The target was a methylated-DNA--protein-cysteine methyltransferase from Moraxellaceae, a type of protein that repairs DNA by transferring an alkyl group from a damaged base to one of its own cysteines.

Target sequence: MITTHYYPPIDLPMITLTVKDGRLLALDWYNDKTAQIFNKLNQHAVFIKQAELKDIDKNQSIALQTTAQLDEYFKGERTVFELPLDLSHGTDFQIKVWQTLCKIPYGHTISYKELASMINKPTAHRACANANGKNLISLIVPCHRVIASDGTLGGYTGGVSIKRILLDLESKNLI

The site consisted mostly of loops, bordered by helical residues and the target's C-terminal end. A 67-residue minibinder lay against it through its second and third helices.

Starting binder sequence: MTPEELAEEIAREARERGGKTAAEVYKLAKEYYEEWVRATGQSFNTPMAYVMQLMAIFNEAYRRLKQ

Co-folded model of the target and the binder:
């Protein structure tokens, strides 16, 4: 199990990511809240600087692929992530929510009510919002693409300003 | 015509025009998809279903162009 830091090529916080058994286990913005989660998650992870990653094992190979795809995403050159994910820490309901988030197209948003309808639980929008907030793999599982029914951004683990930057980046790159 | 064949046609047209940005391919995808939906009589249960198919075709065309 390995962990590394990724620095976006635009003015955004550092991202921490963790790879286990050749799958991306976690990826999120580094802040006081996520630092506690990563400290617990990464107790047995080997830290490798991004510049020192080598394509010599399955974990470093996935970490390299992840950072390369993030570079393309932030440059406006990638609209779909193609990475193996480990969502197995979630309940069946949480996994269903996260898999459905992955269907939300680049440059578009849905409401929590629409998300609940897409999973055939149309009264469960608050439970969907809670599951969305438990996502460990930001960007690739696009929890930033879900907004409140009134069009307001709602919450985001990295903060609302990051959510706005991501949504503006995606929509601007389709214009 | 299938959605895959439509994506291939969009990618070919983008390449002939020298277009290589997501925006340039997306503009072509919207134009070709609107005509394809009209010609085939496609119907959709929700507005998001329309967007999801458009974006699938766009993403496939864009992937082909970058190869």
């Amino acid at each position: 199990m390995i962990t590394t830091h990724y620095y976006p090529p635009i003015d955004l916080p550092m991202i921490t990511l963790t790879v286990k058994d050749g799958r991306l286990l976690a990826l999120d913005w580094y802040n006081d809240k996520t630092a506690q989660i990563f400290n617990k998650l990464n107790q047995h992870a080997v830290f490798i600087k991004q510049a020192e990653l080598k394509d010599i094992d399955k974990n470093q190979s996935i970490a390299l692929q992840t950072t390369a795809q993030l570079d393309e995403y932030f440059k406006g050159e990638r609209t779909v992530f193609e990475l193996p994910l480990d969502l197995s820490h979630g309940t069946d309901f949480q996994i269903k929510v996260w898999q459905t988030l992955c269907k939300i197209p680049y440059g578009h948003t849905i409401s929590y009510k629409e998300l609940a309808s897409m999973i055939n639980k149309p009264t469960a929008h608050r439970a969907c919002a809670n599951a969305n907030g438990k996502n460990l793999i930001s960007l690739i599982v696009p929890c930033h693409r879900v907004i409140a029914s009134d069009g307001t951004l709602g919450g985001y683990t990295g903060g609302v300003s990051i959510k706005r930057i991501l949504l503006d980046l995606e929509s601007k790159n389709l214009i | 015509m299938t959605p895959e064949e439509l994506a291939e046609e969009i990618a070919r047209e983008a390449r002939e025009r020298g277009g290589k940005t997501a925006a340039e391919v997306y503009k072509l995808a919207k134009e070709y998809y609107e005509e394809w939906v009209r010609a085939t009589g496609q119907s959709f249960n929700t507005p998001m279903a329309y967007v999801m198919q458009l974006m699938a075709i766009f993403n496939e065309a864009y992937r082909r162009l970058k190869q």

All structures were models, and each gain, loss or retention of binding was computed rather than measured. Every mutant was made from the best design so far and compared with it.

## Mutant 1: M55W

M55, on the binder's third helix, rested against the target loop residues P105, Y106 and H108. Replacing it with tryptophan was predicted to weaken binding greatly, and the starting design was retained. The mutant had no reliable bound arrangement. Methionine can bend to fit an uneven surface, whereas the large, rigid indole probably could not be accommodated.

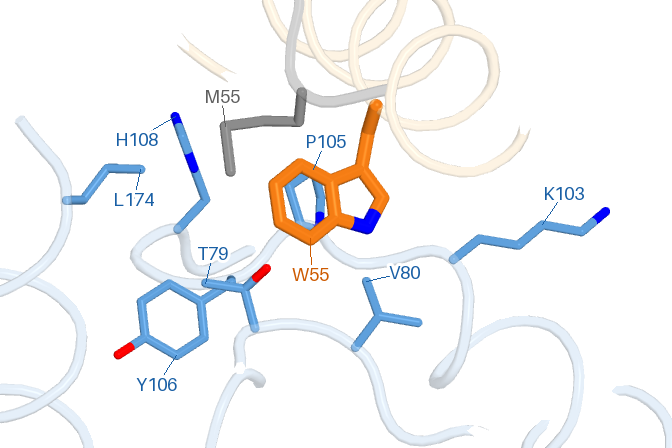
M55W, with the old side chain in gray, the new one in orange and target residues, including P105, Y106 and H108, in blue. Here and below, any dashes link polar atoms that lie close in one sampled model; the text counts only contacts that most of the models share.

## Mutant 2: N45K

N45 lay in a binder loop and made no consistent contact with the target. Lysine here was predicted to strengthen binding, so N45K was carried forward. The new side chain had no lasting partner on the target either, and the contacts did not explain the gain.

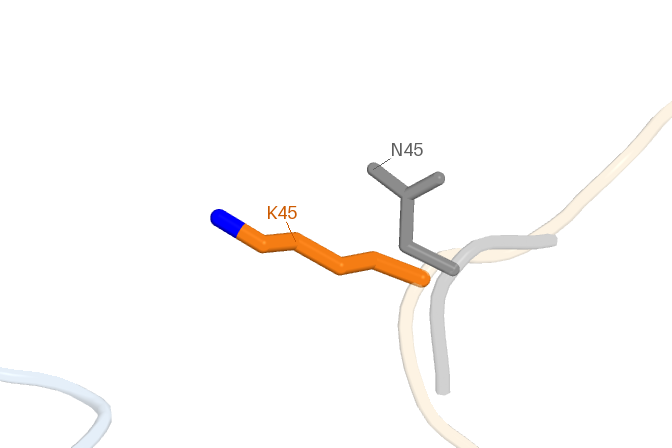
N45K, with no target residue near enough to be drawn.

## Mutant 3: V51I

On the binder's third helix, V51 touched target H108. The change to isoleucine left predicted binding about the same, and valine stayed. I51 met the same histidine, which suggested that there was room for one more carbon but little for it to add.

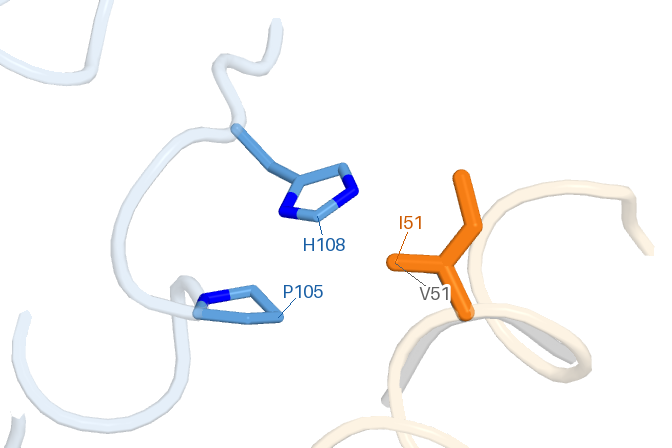
V51I beside target P105 and H108.

## Mutant 4: K66R

K66, near the end of the binder's third helix, donated a hydrogen bond to the backbone of target E77. With arginine in its place, binding was predicted to be essentially unchanged, and the mutation was not kept. R66 preserved that bond and formed a salt bridge with target E72, but it also lay near the positive charge of target R78. Attraction and repulsion may have roughly cancelled.

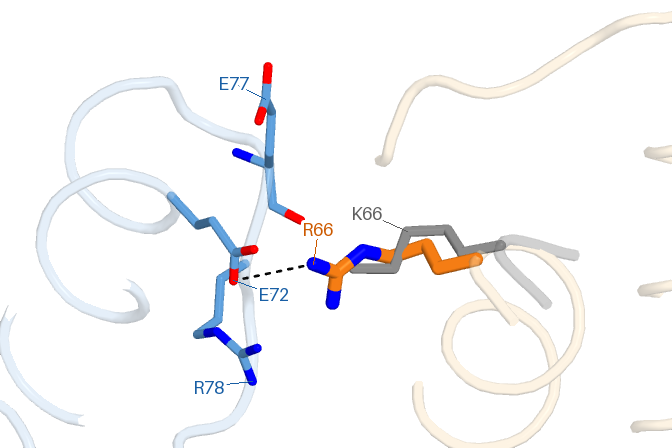
K66R with target E72, E77 and R78.

## Mutant 5: F58L

F58, on the binder's third helix, contacted both T79 in a target loop and L174 near the target's C-terminus. Leucine was predicted to weaken binding severely and was discarded. The mutant could not be placed on the target with confidence. Although still hydrophobic, leucine probably lacked the reach and broad face needed to span these two parts of the site.

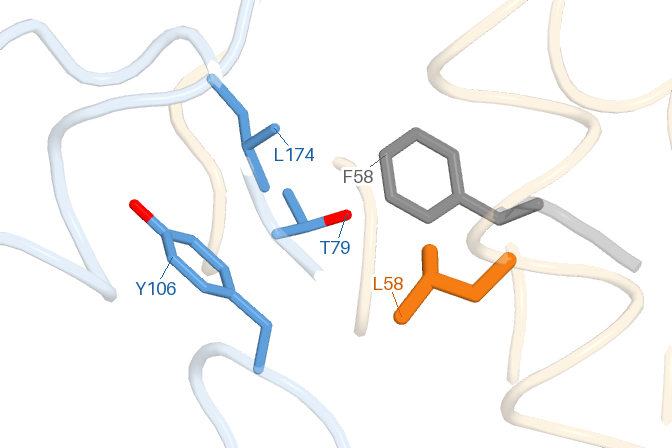
F58L among target T79, Y106 and L174.

## Mutant 6: M52I

In the best design so far, M52 on the third helix lay against target K103, P105 and M118. Isoleucine made no appreciable difference to predicted binding, so methionine remained. I52 touched only P105 of the three, implying that the other two contacts contributed little and that a shorter hydrophobic side chain sufficed.

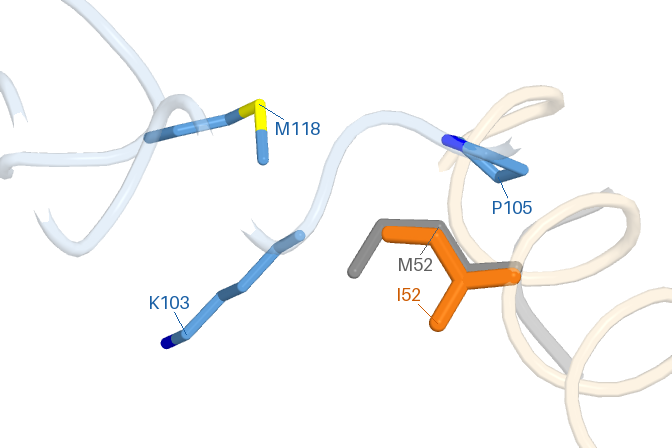
M52I with target K103, P105 and M118.

## Mutant 7: A23K

A23, on the binder's second helix, formed a backbone-to-backbone hydrogen bond with target N173 and sat against target L174 and I175. Mutation to lysine was predicted to strengthen binding, and the best design so far became A23K+N45K.

K23 kept all of alanine's contacts and added a hydrogen bond to the backbone of target K172. Binder M55 now reached target L174 as well. Lysine plausibly suited this spot because its long carbon chain could lie along nonpolar residues while its amino group reached a carbonyl at the end of the target's helix.

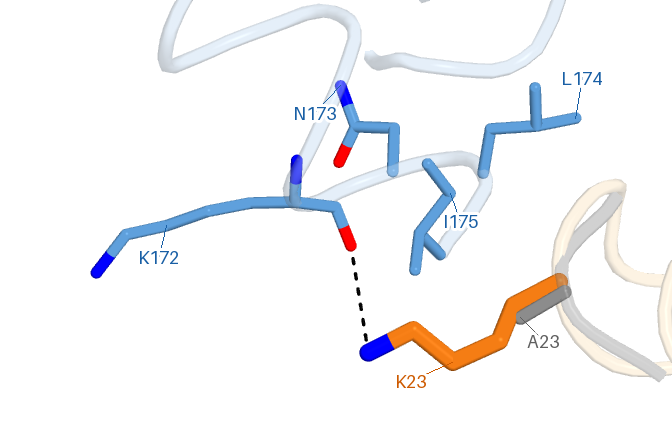
A23K next to target K172, N173, L174 and I175.

## Mutant 8: M55E

Binder M55 was by now nestled among target P105, Y106, H108 and L174. Exchanging it for glutamate was predicted to weaken binding drastically, and methionine was kept. No trustworthy complex emerged. Glutamate is close to methionine in size, so the likely problem was the cost of stripping water from a charge in a largely nonpolar patch. Together with M55W, this suggested that both shape and hydrophobicity mattered.

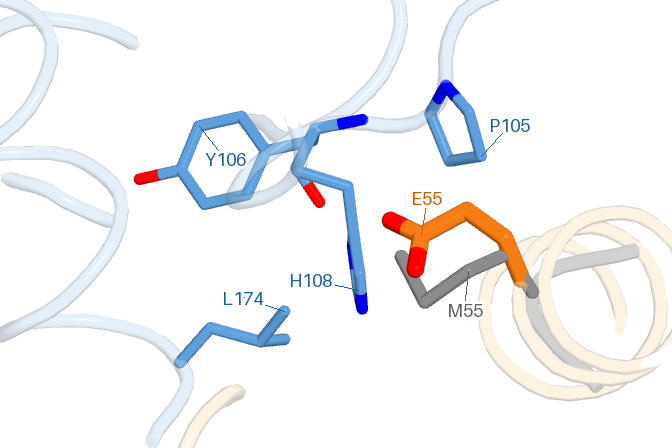
M55E with target P105, Y106, H108 and L174.

## Mutant 9: Y26R

Y26, on the binder's second helix, leaned on target L174. Predicted binding became far weaker when arginine replaced it, so the mutation was dropped. The binder's position on the target was left uncertain. An aromatic ring offers leucine a broad nonpolar surface, which a flexible, charged arginine probably could not reproduce.

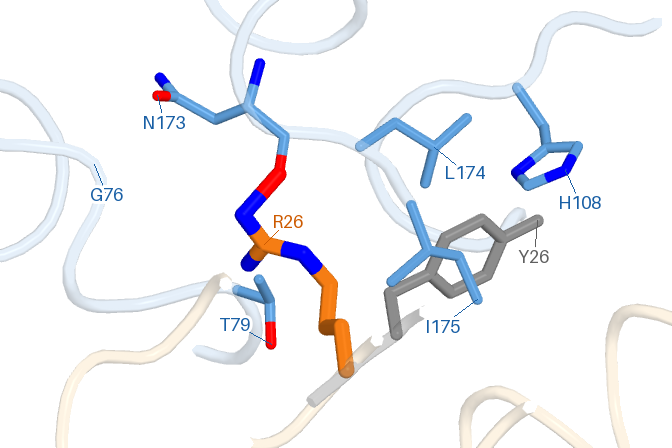
Y26R with nearby target residues, including N173, L174 and I175.

## Mutant 10: K23S

Binder K23 was hydrogen-bonded to the backbones of target K172 and N173 and touched target L174 and I175. Shortening it to serine was predicted to weaken binding sharply, and lysine stayed. The models gave no dependable binding mode. Serine was probably too short to reach K172, but alanine had also been short and had supported the interface, so a polar hydroxyl beside nonpolar target residues may have added a penalty.

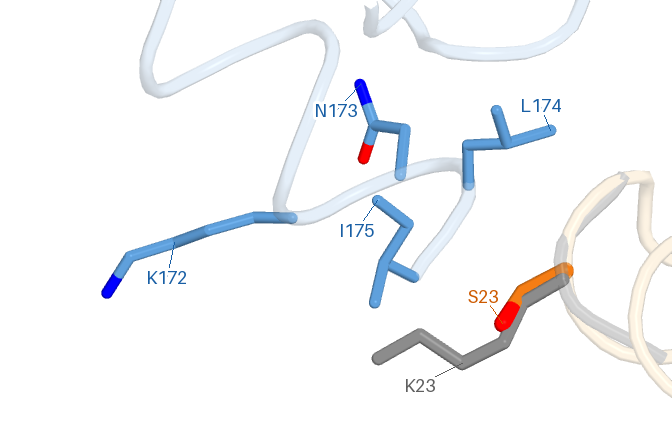
K23S alongside target residues K172 through I175.

## Mutant 11: M48L

M48, early in the binder's third helix, contacted target P105 and I110. The switch to leucine was predicted to weaken binding and was not adopted. L48 kept I110 but traded P105 for target M118, which binder M52 now also touched. These new contacts apparently did not compensate, perhaps because unbranched methionine fitted against the proline better than a forked side chain could.

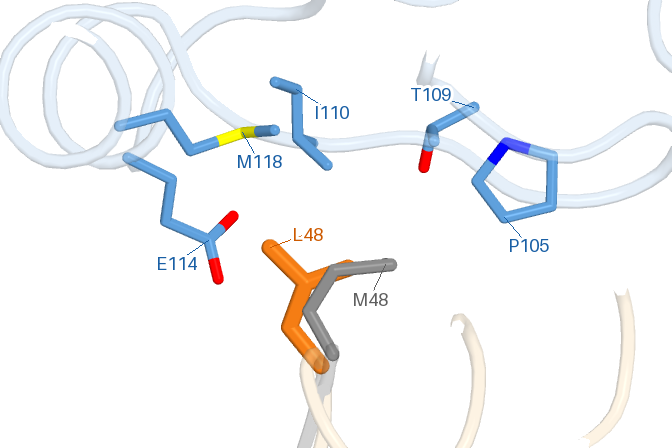
M48L with target residues including P105, I110 and M118.

## Mutant 12: N59F

N59, on the binder's third helix, made a hydrogen bond to target T79 and lay against target V80. With phenylalanine here, a large weakening of binding was predicted, and asparagine was retained. The mutant found no well-defined position on the target. Its ring could not replace the amide's hydrogen bond and may also have crowded the loop, two effects that this mutant could not separate.

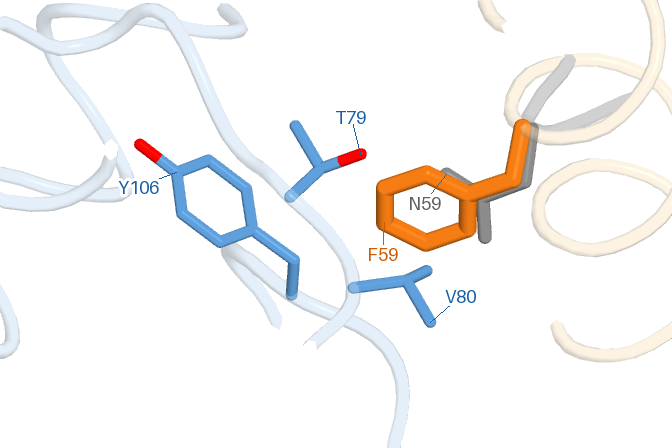
N59F near target T79, V80 and Y106.

## Mutant 13: F58I

Binder F58, which bridged target T79 and L174, was changed to isoleucine. This was predicted to weaken binding, leaving the best design so far as it was. The binder adopted a different orientation, in which I58 touched target P105 instead of either original partner. As with leucine, a smaller aliphatic side chain seemed unable to fill the ring's place.

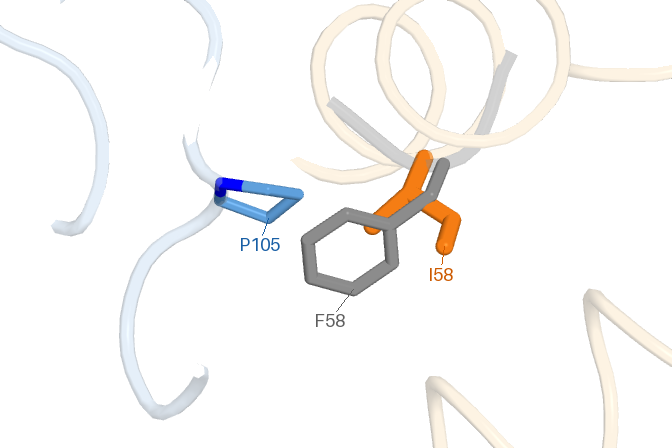
F58I with target P105.

## Mutant 14: Y62L

Y62, on the binder's third helix, rested on target E77 and hydrogen-bonded to its backbone. Binding was predicted to weaken with leucine, so tyrosine remained. L62 touched target T79 instead, while binder K23 lost both its bond to target K172 and its contact with target L174. Tyrosine's length and hydroxyl may therefore have helped to hold other parts of the interface in register.

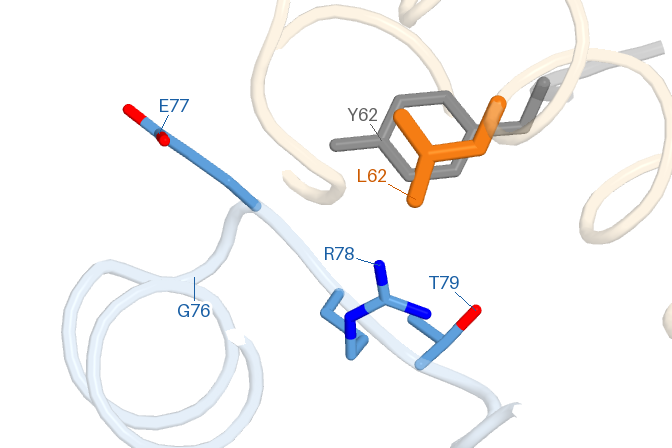
Y62L beside target G76, E77, R78 and T79.

## Mutant 15: K23Y

Tyrosine replaced binder K23, which had bonded to the backbones of target K172 and N173 and lain along target L174 and I175. The mutation was predicted to weaken binding greatly and was set aside. No convincing bound structure was obtained. The rigid ring may have been too bulky for a place where the two backbones met, and it lacked lysine's flexible, charged tip.

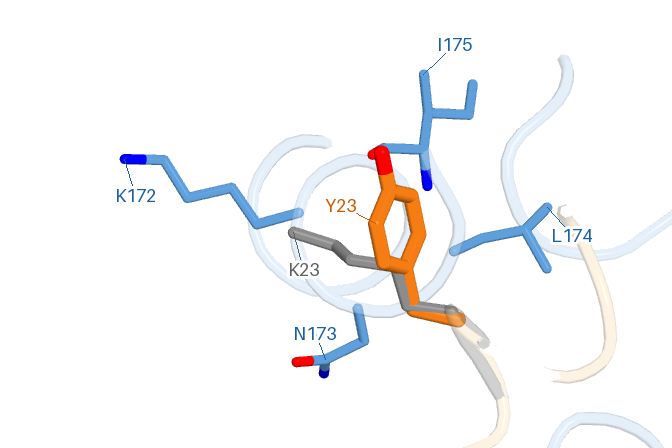
K23Y with target K172, N173, L174 and I175.

## Mutant 16: F58L

Leucine was again substituted for binder F58, still in contact with target T79 and L174, this time with A23K present. Once more it was predicted to weaken binding severely, and phenylalanine stayed.

The binder shifted, bringing L58 to target P105 and binder Y62 to target T79. Binder K23 lost its bond to target K172 and its contact with target L174, and binder M48 parted from target I110. The added lysine evidently could not make up for the missing ring.

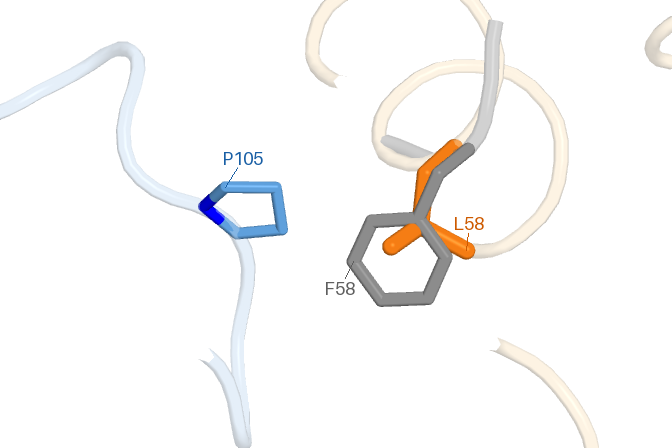
F58L with target P105.

## What the predictions favored

The best design overall was A23K+N45K, which was predicted to bind far more strongly than the start and had a confidently modelled interface.

Final binder sequence: MTPEELAEEIAREARERGGKTAKEVYKLAKEYYEEWVRATGQSFKTPMAYVMQLMAIFNEAYRRLKQ

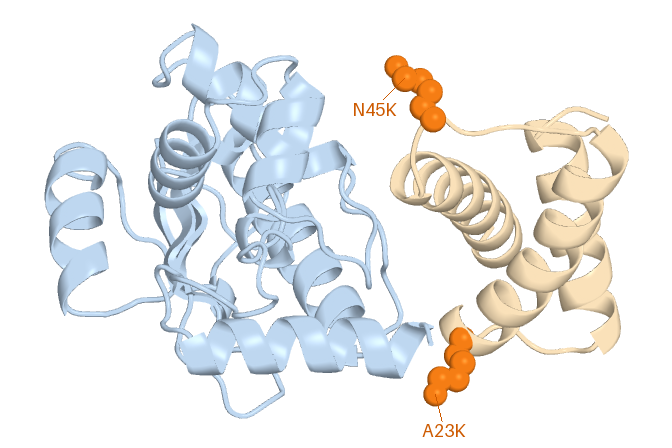
The whole final complex, with the target in pale blue, the binder in pale orange and the side chains changed by A23K+N45K as orange spheres.

The predictions favored a binder with a closely fitted hydrophobic centre. Aromatic F58 spanned target T79 and L174, aromatic Y26 also covered that leucine, and flexible M55 joined it to the target loop carrying P105, Y106 and H108. Methionine was preferred to leucine at binder position 48, whereas positions 51 and 52 accepted isoleucine.

Around this centre, they favored side chains able to form hydrogen bonds: binder K23 to the backbone of target K172, binder N59 to target T79, and binder Y62 to the backbone of target E77. Either lysine or arginine served at binder position 66, and lysine was preferred at 45 without a clear structural reason.

The binder changes to avoid, according to the predictions, were smaller aliphatic residues at 58 or 62, bulky rings at 23, 55 or 59, serine at 23, and charged residues at 26 or 55, where the target offered a largely nonpolar surface.